Target, a PIN domain-containing protein from Rickettsia: MIMNKCILDSSALLALFNSEKGWEKVEELLPLSIMSTVNIAEVVAELDKKLAVSSIQSKEMIIAAINKIVPLDFDQSIEVGRLRKGHSFNL

Starting minibinder, the first baseline: RPPPGPWAWTVQSRSGSRRGPILLSAEGAASIRSREAVEDLRREAQRRVRRVDPRATVVVIRLPKNPSGLFRRSDADAAAVADALEDFLRELAQ

Structure prediction before any mutation:
Amino acid sequence: MIMNKCILDSSALLALFNSEKGWEKVEELLPLSIMSTVNIAEVVAELDKKLAVSSIQSKEMIIAAINKIVPLDFDQSIEVGRLRKGHSFNL
Amino acid sequence: RPPPGPWAWTVQSRSGSRRGPILLSAEGAASIRSREAVEDLRREAQRRVRRVDPRATVVVIRLPKNPSGLFRRSDADAAAVADALEDFLRELAQ
């Protein structure tokens, strides 16, 4: 068995929840999925804004879907800084 | 074909009150693959629940197979909507 961890961003998880194009691949990857707390914050915000799902229920949905939740680590922080979108992060 | 998973359903009041999603397993709905077919399901389910609450909205949210029962049905004022949605989903499963 070959195991590859897969980092999912917010758009990937939202595509699964909304059955958007690519959702089947995301579902296949869920057992190997890793999601940072930064991306989780984006998912919670989008579920509230667009689907009126509360943050408590969003937490439960995310826990049920994602294999492993990690805080943003050092390498990820460097990559986020490199790709910066012009918005501030509040760490 | 993609593996089936449970579908989560949410009902919202148009009065601005927010209600959490009502998670119902829908094996028949889980076999629906295309986004268009999911939207048709959403619209039909919404028509059904609006017979009970005209302000209800239905959202279809795909969840992994084991949602672990972390969701609860909302309070009693949503129970009739949840029952109507359950009846609709049962009809789809035949």

All structures and binding outcomes here are computed predictions, not measurements.

Problem: How does predicted binding shift, if at all, with V60M?

Solution: It shifts downward. Val60, on the binder's third strand, only grazes target Phe17, and with methionine the complex cannot be modelled reliably. So slight a contact does not explain the decline.

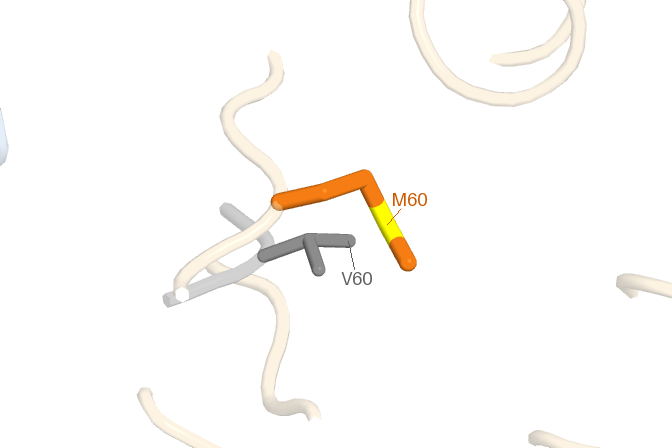
V60M, with no target residue near enough to draw; close-ups show old side chains in gray, new ones in orange and target residues in blue. The close-ups each come from a single predicted structure, whose polar contacts are dashed; the text goes by what most predictions agree on, which may be fewer bonds.

Problem: Is Q12H/R62E/N66Y predicted to bind more strongly than the baseline?

Solution: No, more weakly, with an uncertain pose. In the baseline, binder Gln12 hydrogen-bonds to the target's Leu51 backbone, while Asn66 has no lasting contact. Binder Arg62 lies against target Leu16 and Trp23 and hydrogen-bonds to Ser19 and, backbone to backbone, Phe17. A shorter, oppositely charged glutamate may fit poorly there, though that edit is not isolated.

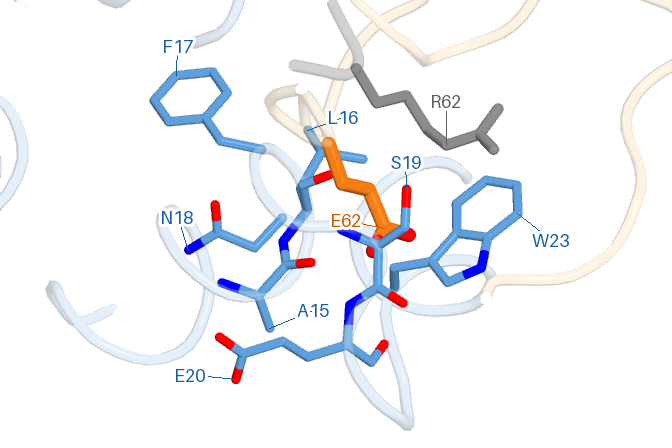
R62E overlaid on the baseline pose, near target Leu16, Phe17, Ser19 and Trp23.

Problem: True or false: R35M/L63I/L70M/F71N is predicted to bind less tightly than the baseline.

Solution: True, and its placement is unclear. The binder's loop residues Leu63 and Phe71 both rest on target Met61, with Leu63 also covering Phe17; Arg35 and Leu70 contribute little contact. Changing one side chain's branching and making the other polar could loosen this hydrophobic packing.

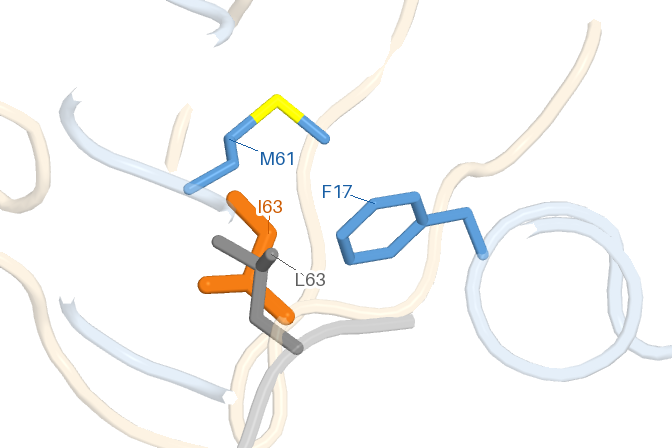
L63I beside target Phe17 and Met61.

Problem: If we introduce G5A/R14L/P21Q, should we expect binding to improve?

Solution: Yes, improvement is expected, and this becomes the baseline. On the binder's second strand, Pro21 sits against target Val53 and Gln57, whereas Gln21 hydrogen-bonds to the Ala52 backbone. Binder positions 5 and 14 have no stable contact before or after, and Gln12 loses its bond to target Leu51. The new amide plausibly suits this target loop's backbone, but credit belongs to the set.

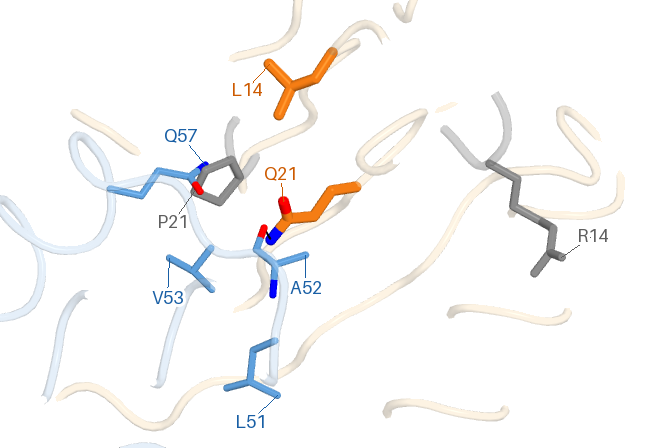
P21Q and R14L, the old binder overlaid on the new pose, near target Leu51, Ala52, Val53 and Gln57.

Problem: Should G28Y be considered a predicted gain-of-binding variant?

Solution: No, it is about neutral and is not kept. Neither glycine nor tyrosine in this binder loop engages the target consistently, so the added ring seems to offer nothing.

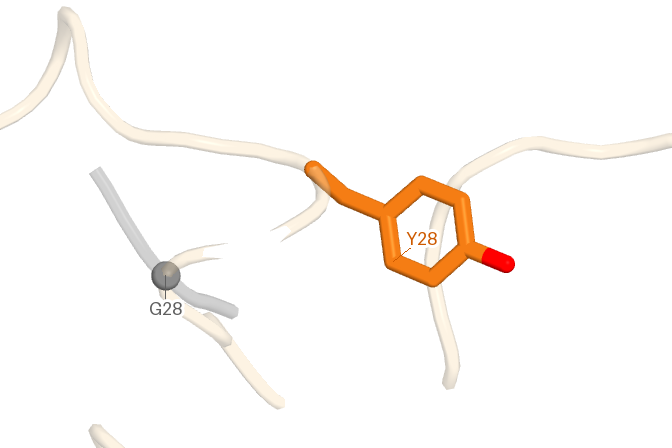
G28Y, the old binder overlaid on the new pose, with no target residue within drawing range.

Problem: Does R18W/L23N/V38H make this a better binder in the prediction?

Solution: No, a much worse one, with no dependable pose. Binder Arg18 and Leu23, on the second strand, lack steady contacts, and Val38, in the first helix, just brushes target Ser19. Contacts explain little here; polar replacements for leucine and valine might unsettle the binder's fold.

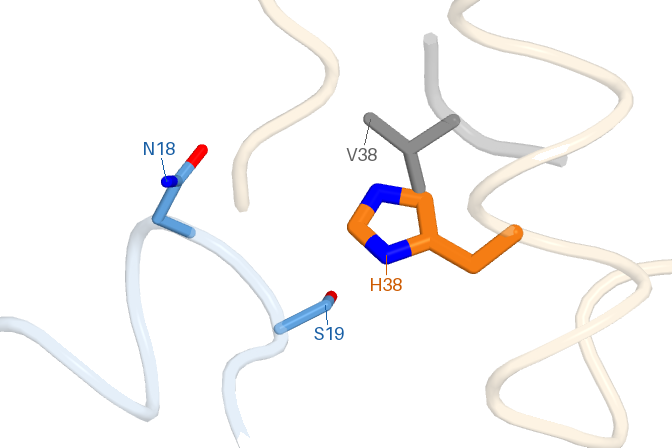
V38H near target Asn18 and Ser19.

Problem: Which way, if any, does T10N/R18H/R33W move predicted binding?

Solution: Sharply downward, leaving the pose unresolved. Binder Thr10 only skims target Gln57, and Arg18 has no regular partner. The binder's loop residue Arg33, however, lies against target Trp23 and bonds to it through its own backbone. A rigid tryptophan may not reproduce that fit, although any of the edits could be responsible.

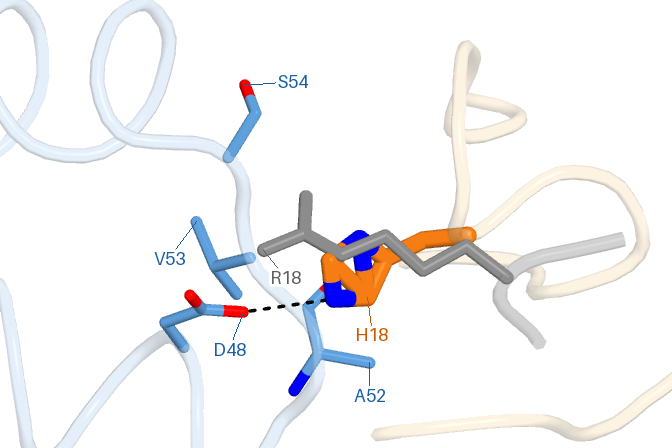
R18H near target Asp48, Ala52, Val53 and Ser54.

Problem: Is R35F a stronger predicted binder than the baseline?

Solution: No, far weaker, with no reliable placement. Arg35, in the binder's first helix, lightly touches target Asn18, Ser19 and Glu20. These faint contacts hardly account for the loss, but a positive charge may suit that polar, acidic stretch better than a hydrophobic group does.

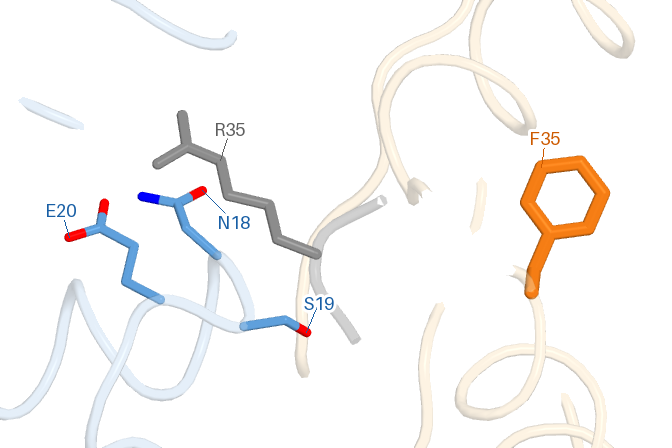
R35F overlaid on the baseline pose, beside target Asn18, Ser19 and Glu20.

Problem: True or false: L23E/R35M/L63K is expected to bind less tightly than the baseline.

Solution: True, by a wide margin, and the pose is in doubt. The binder again gives up Arg35, and gains charges at Leu23, which has no steady contact, and Leu63, which covers target Phe17 and Met61. Burying lysine against those nonpolar residues would probably be costly.

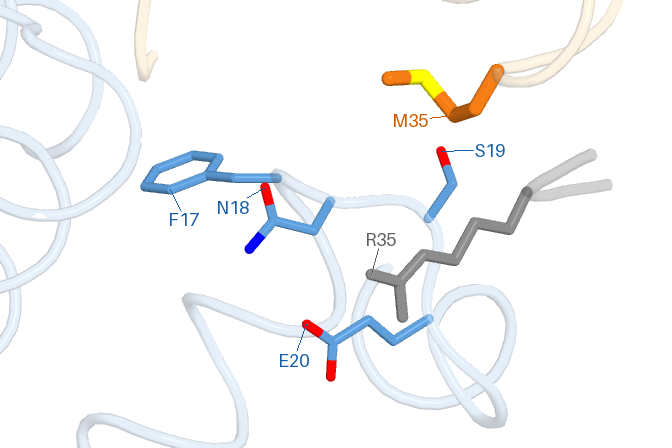
R35M overlaid on the baseline pose, near target Phe17, Asn18, Ser19 and Glu20.

Problem: Should we expect R18I/V38L/I61R to improve binding?

Solution: No, expect a steep decline and an uncertain complex. Binder Arg18 and Val38 have little or no contact, but Ile61, on the third strand, nestles among target Phe17, Leu51 and Met61. That patch offers arginine no countercharge, making I61R a likely, though unproven, cause.

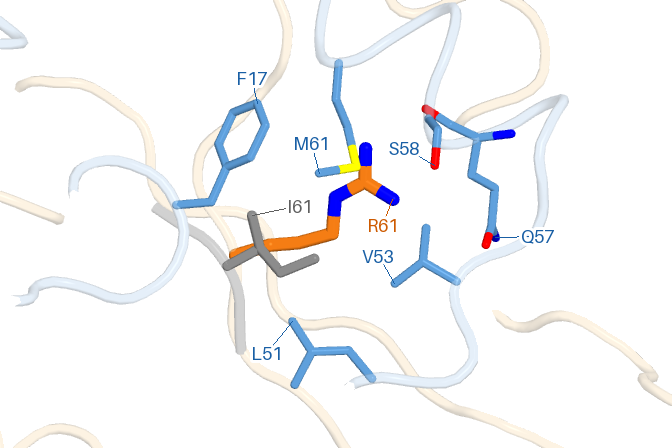
I61R overlaid on the baseline pose, among target Phe17, Leu51, Val53 and Met61.

Problem: Does V59W/P64I/L70R count as a predicted gain of binding?

Solution: No, it loses heavily and cannot be placed with confidence. In the baseline, binder Val59 meets target Leu51, Pro64 meets Leu30 and Ala65, and Leu70 meets Gln57 and Glu60. Each replacement is larger, so crowding is plausible, as is the loss of proline's loop stiffness.

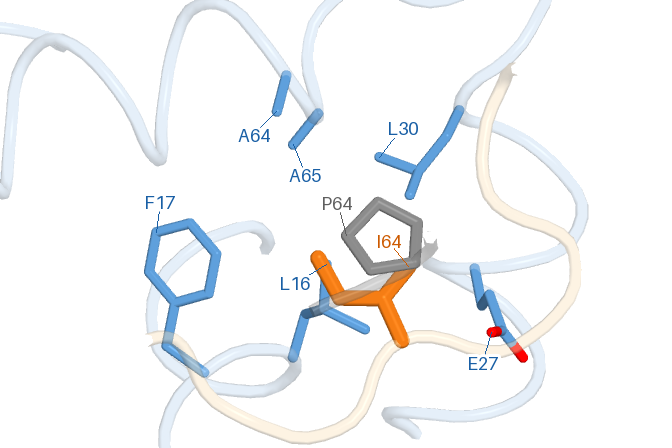
P64I near target Leu30, Ala64 and Ala65.

Problem: Does W7L make for a better predicted binder?

Solution: Yes, it does, and it joins the baseline. Neither residue at this binder loop position holds a contact with the target. Elsewhere, binder Arg19 gains a hydrogen bond to the target's Leu51 backbone, so the benefit appears indirect.

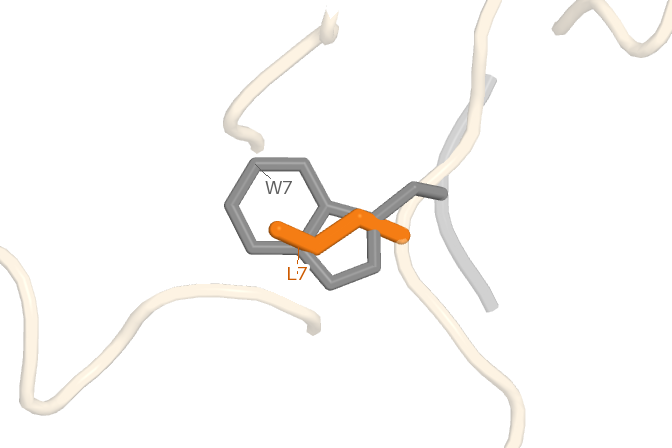
W7L, with no target residue close enough to show.

Problem: How does modelled binding change, if at all, with R33V/V38T/F71K?

Solution: It falls a long way, and the pose becomes unreliable. Binder Phe71 has no consistent contact in this baseline, and Val38 only brushes target Ser19. Valine may be too short to cover target Trp23 as binder Arg33 does, though the edits cannot be separated.

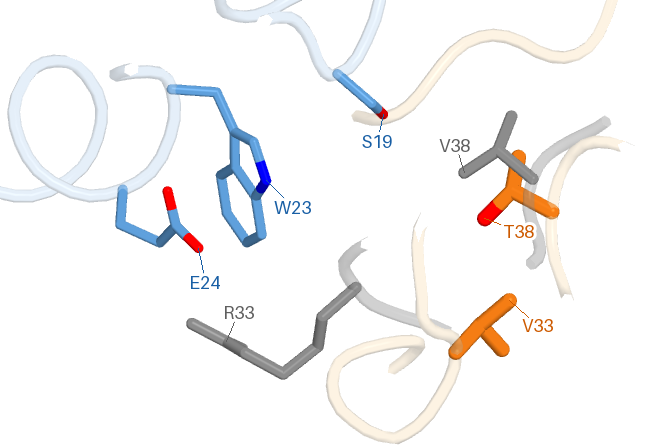
R33V and V38T overlaid on the baseline pose, near target Ser19, Trp23 and Glu24.

Problem: Is Q12A/R33L/I61K/R62S expected to bind more strongly than the baseline?

Solution: No, much more weakly, with no clear pose. Alanine cannot make the hydrogen bond that binder Gln12 now forms with target Gln57. Lysine brings charge to the target's Phe17 and Met61, and both binder arginines lying against target Trp23 are replaced. The damage may well be shared.

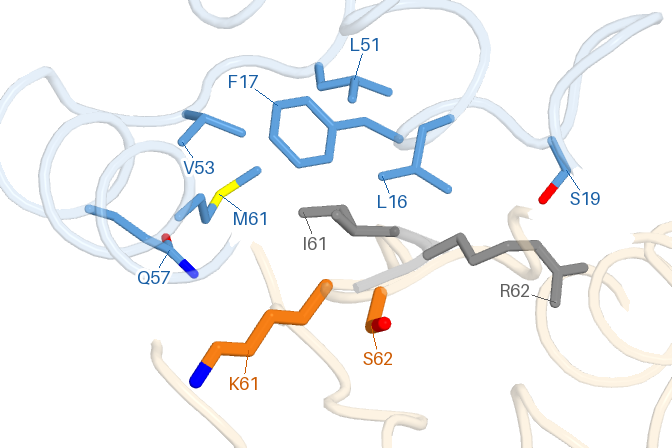
R62S and I61K overlaid on the baseline pose, near target Leu16, Phe17, Trp23 and Met61.

Problem: True or false: R33P binds less tightly than the baseline in the prediction.

Solution: True, far less tightly. Binder Pro33 keeps the backbone hydrogen bond to target Trp23 but loses the packing against it. Binder Arg19 also loses its bond to target Leu51, while Gln21 settles against target Gln57. The backbone bond alone seems insufficient: arginine's long, charged side chain probably matters, and proline may also constrain the loop.

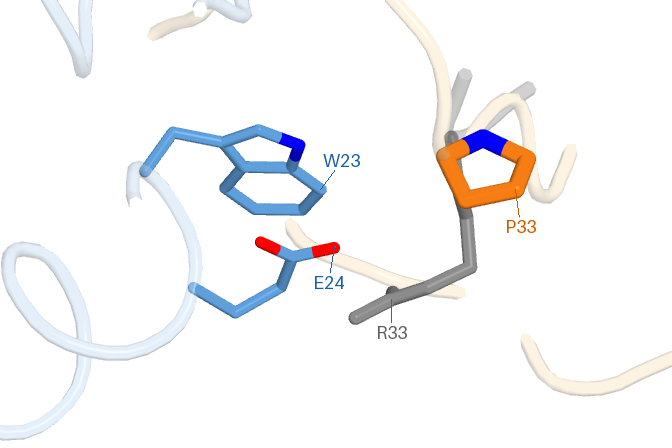
R33P beside target Trp23 and Glu24.

Problem: If we introduce R19W/R62Y/L63V/F71K, is better binding expected?

Solution: No, expect a large drop and an ill-defined pose. The edits replace binder Arg19, bonded to the target's Leu51 backbone, Arg62, which reaches target Ser19 and Trp23, and the disengaged Phe71. Valine at binder position 63 may also cover target Phe17 and Met61 less well than leucine. No single cause can be assigned.

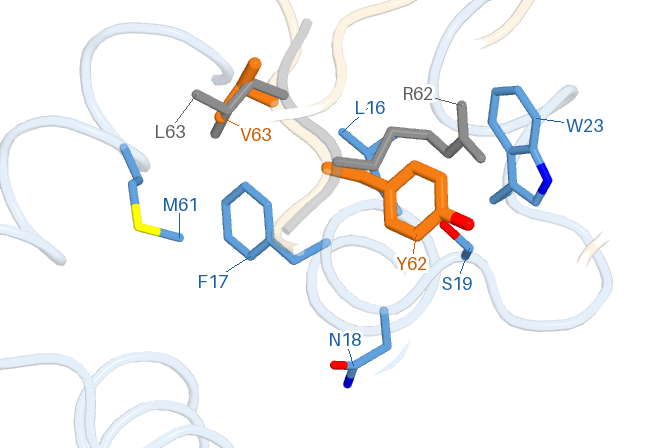
R62Y and L63V overlaid on the baseline pose, near target Phe17, Ser19, Trp23 and Met61.

Problem: Should Q12N/L14R/G20A/L23F be considered a predicted gain-of-binding variant?

Solution: Yes, it gains greatly and becomes the baseline. On the binder's first strand, Asn12 keeps the hydrogen bond to target Gln57 and adds one to the Ala52 backbone. Where Leu14 only grazed target Ala52, Arg14 rests against it and forms a salt bridge with Asp48. Binder Phe23 lightly touches target Gln57 and Met61, while Ala20 makes no steady contact.

Nearby, binder Thr10 now bonds to target Gln57, and Gln21 trades Gln57 for the Leu51 and Ala52 backbones, while Arg19 releases Leu51. This polar network may explain the gain, but no edit is isolated. Arg14 had no steady contact in the starting design, so its salt bridge seems to depend on context.

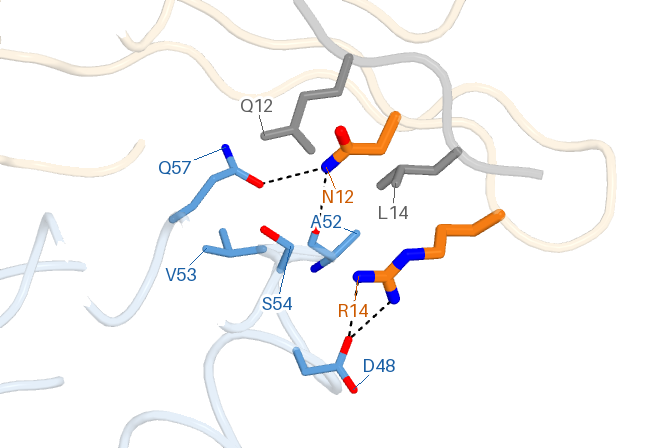
Q12N and L14R near target Asp48, Ala52 and Gln57.

Problem: Does R62M improve this binder's predicted binding?

Solution: No, it worsens it, and the pose changes. Binder Arg62 lies against target Leu16, Phe17 and Trp23 and hydrogen-bonds to Ser19 and the Phe17 backbone; Met62 shows only a bond from its backbone to target Glu27. Length alone appears insufficient without arginine's charged, hydrogen-bonding tip.

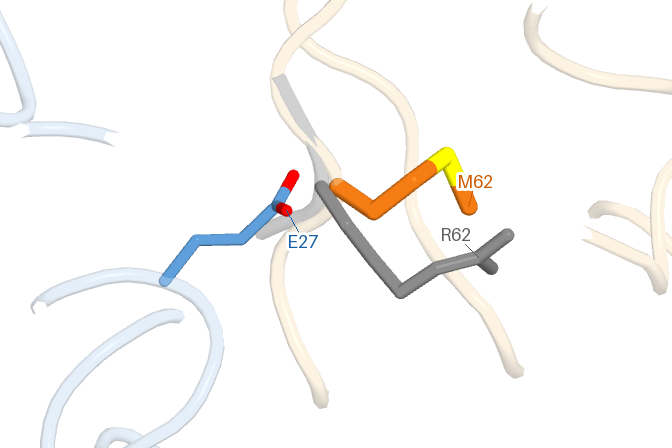
R62M, the old binder overlaid on the new pose, with target Glu27.

The best design carries G5A/W7L/Q12N/G20A/P21Q/L23F, with Arg14 restored. It has a confidently modelled interface and is predicted to bind far better than the start.

Final sequence: RPPPAPLAWTVNSRSGSRRAQIFLSAEGAASIRSREAVEDLRREAQRRVRRVDPRATVVVIRLPKNPSGLFRRSDADAAAVADALEDFLRELAQ

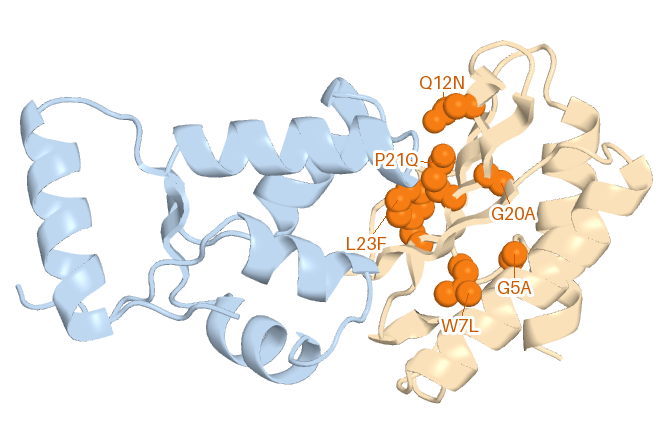
The final complex, with the target pale blue, the binder pale orange and side chains that differ from the start as orange spheres.

The predictions favor a binder that covers the target's Phe17, Leu51 and Met61 with aliphatic side chains at positions 59, 61 and 63, extended by Pro64 against target Leu30 and Ala65 and Phe71 against Met61. They favor arginine at binder positions 33 and 62, against target Trp23, and at 35, near target Glu20; each does better than the replacement tested alone. Around target Ala52 and Gln57 they favor neutral hydrogen-bonding side chains, as in binder Thr10, Asn12 and Gln21, with Arg14 paired to target Asp48. They disfavor methionine at binder position 60 and, on evidence from combined edits only, charge at 61 or 63 and extra bulk at 59 or 64.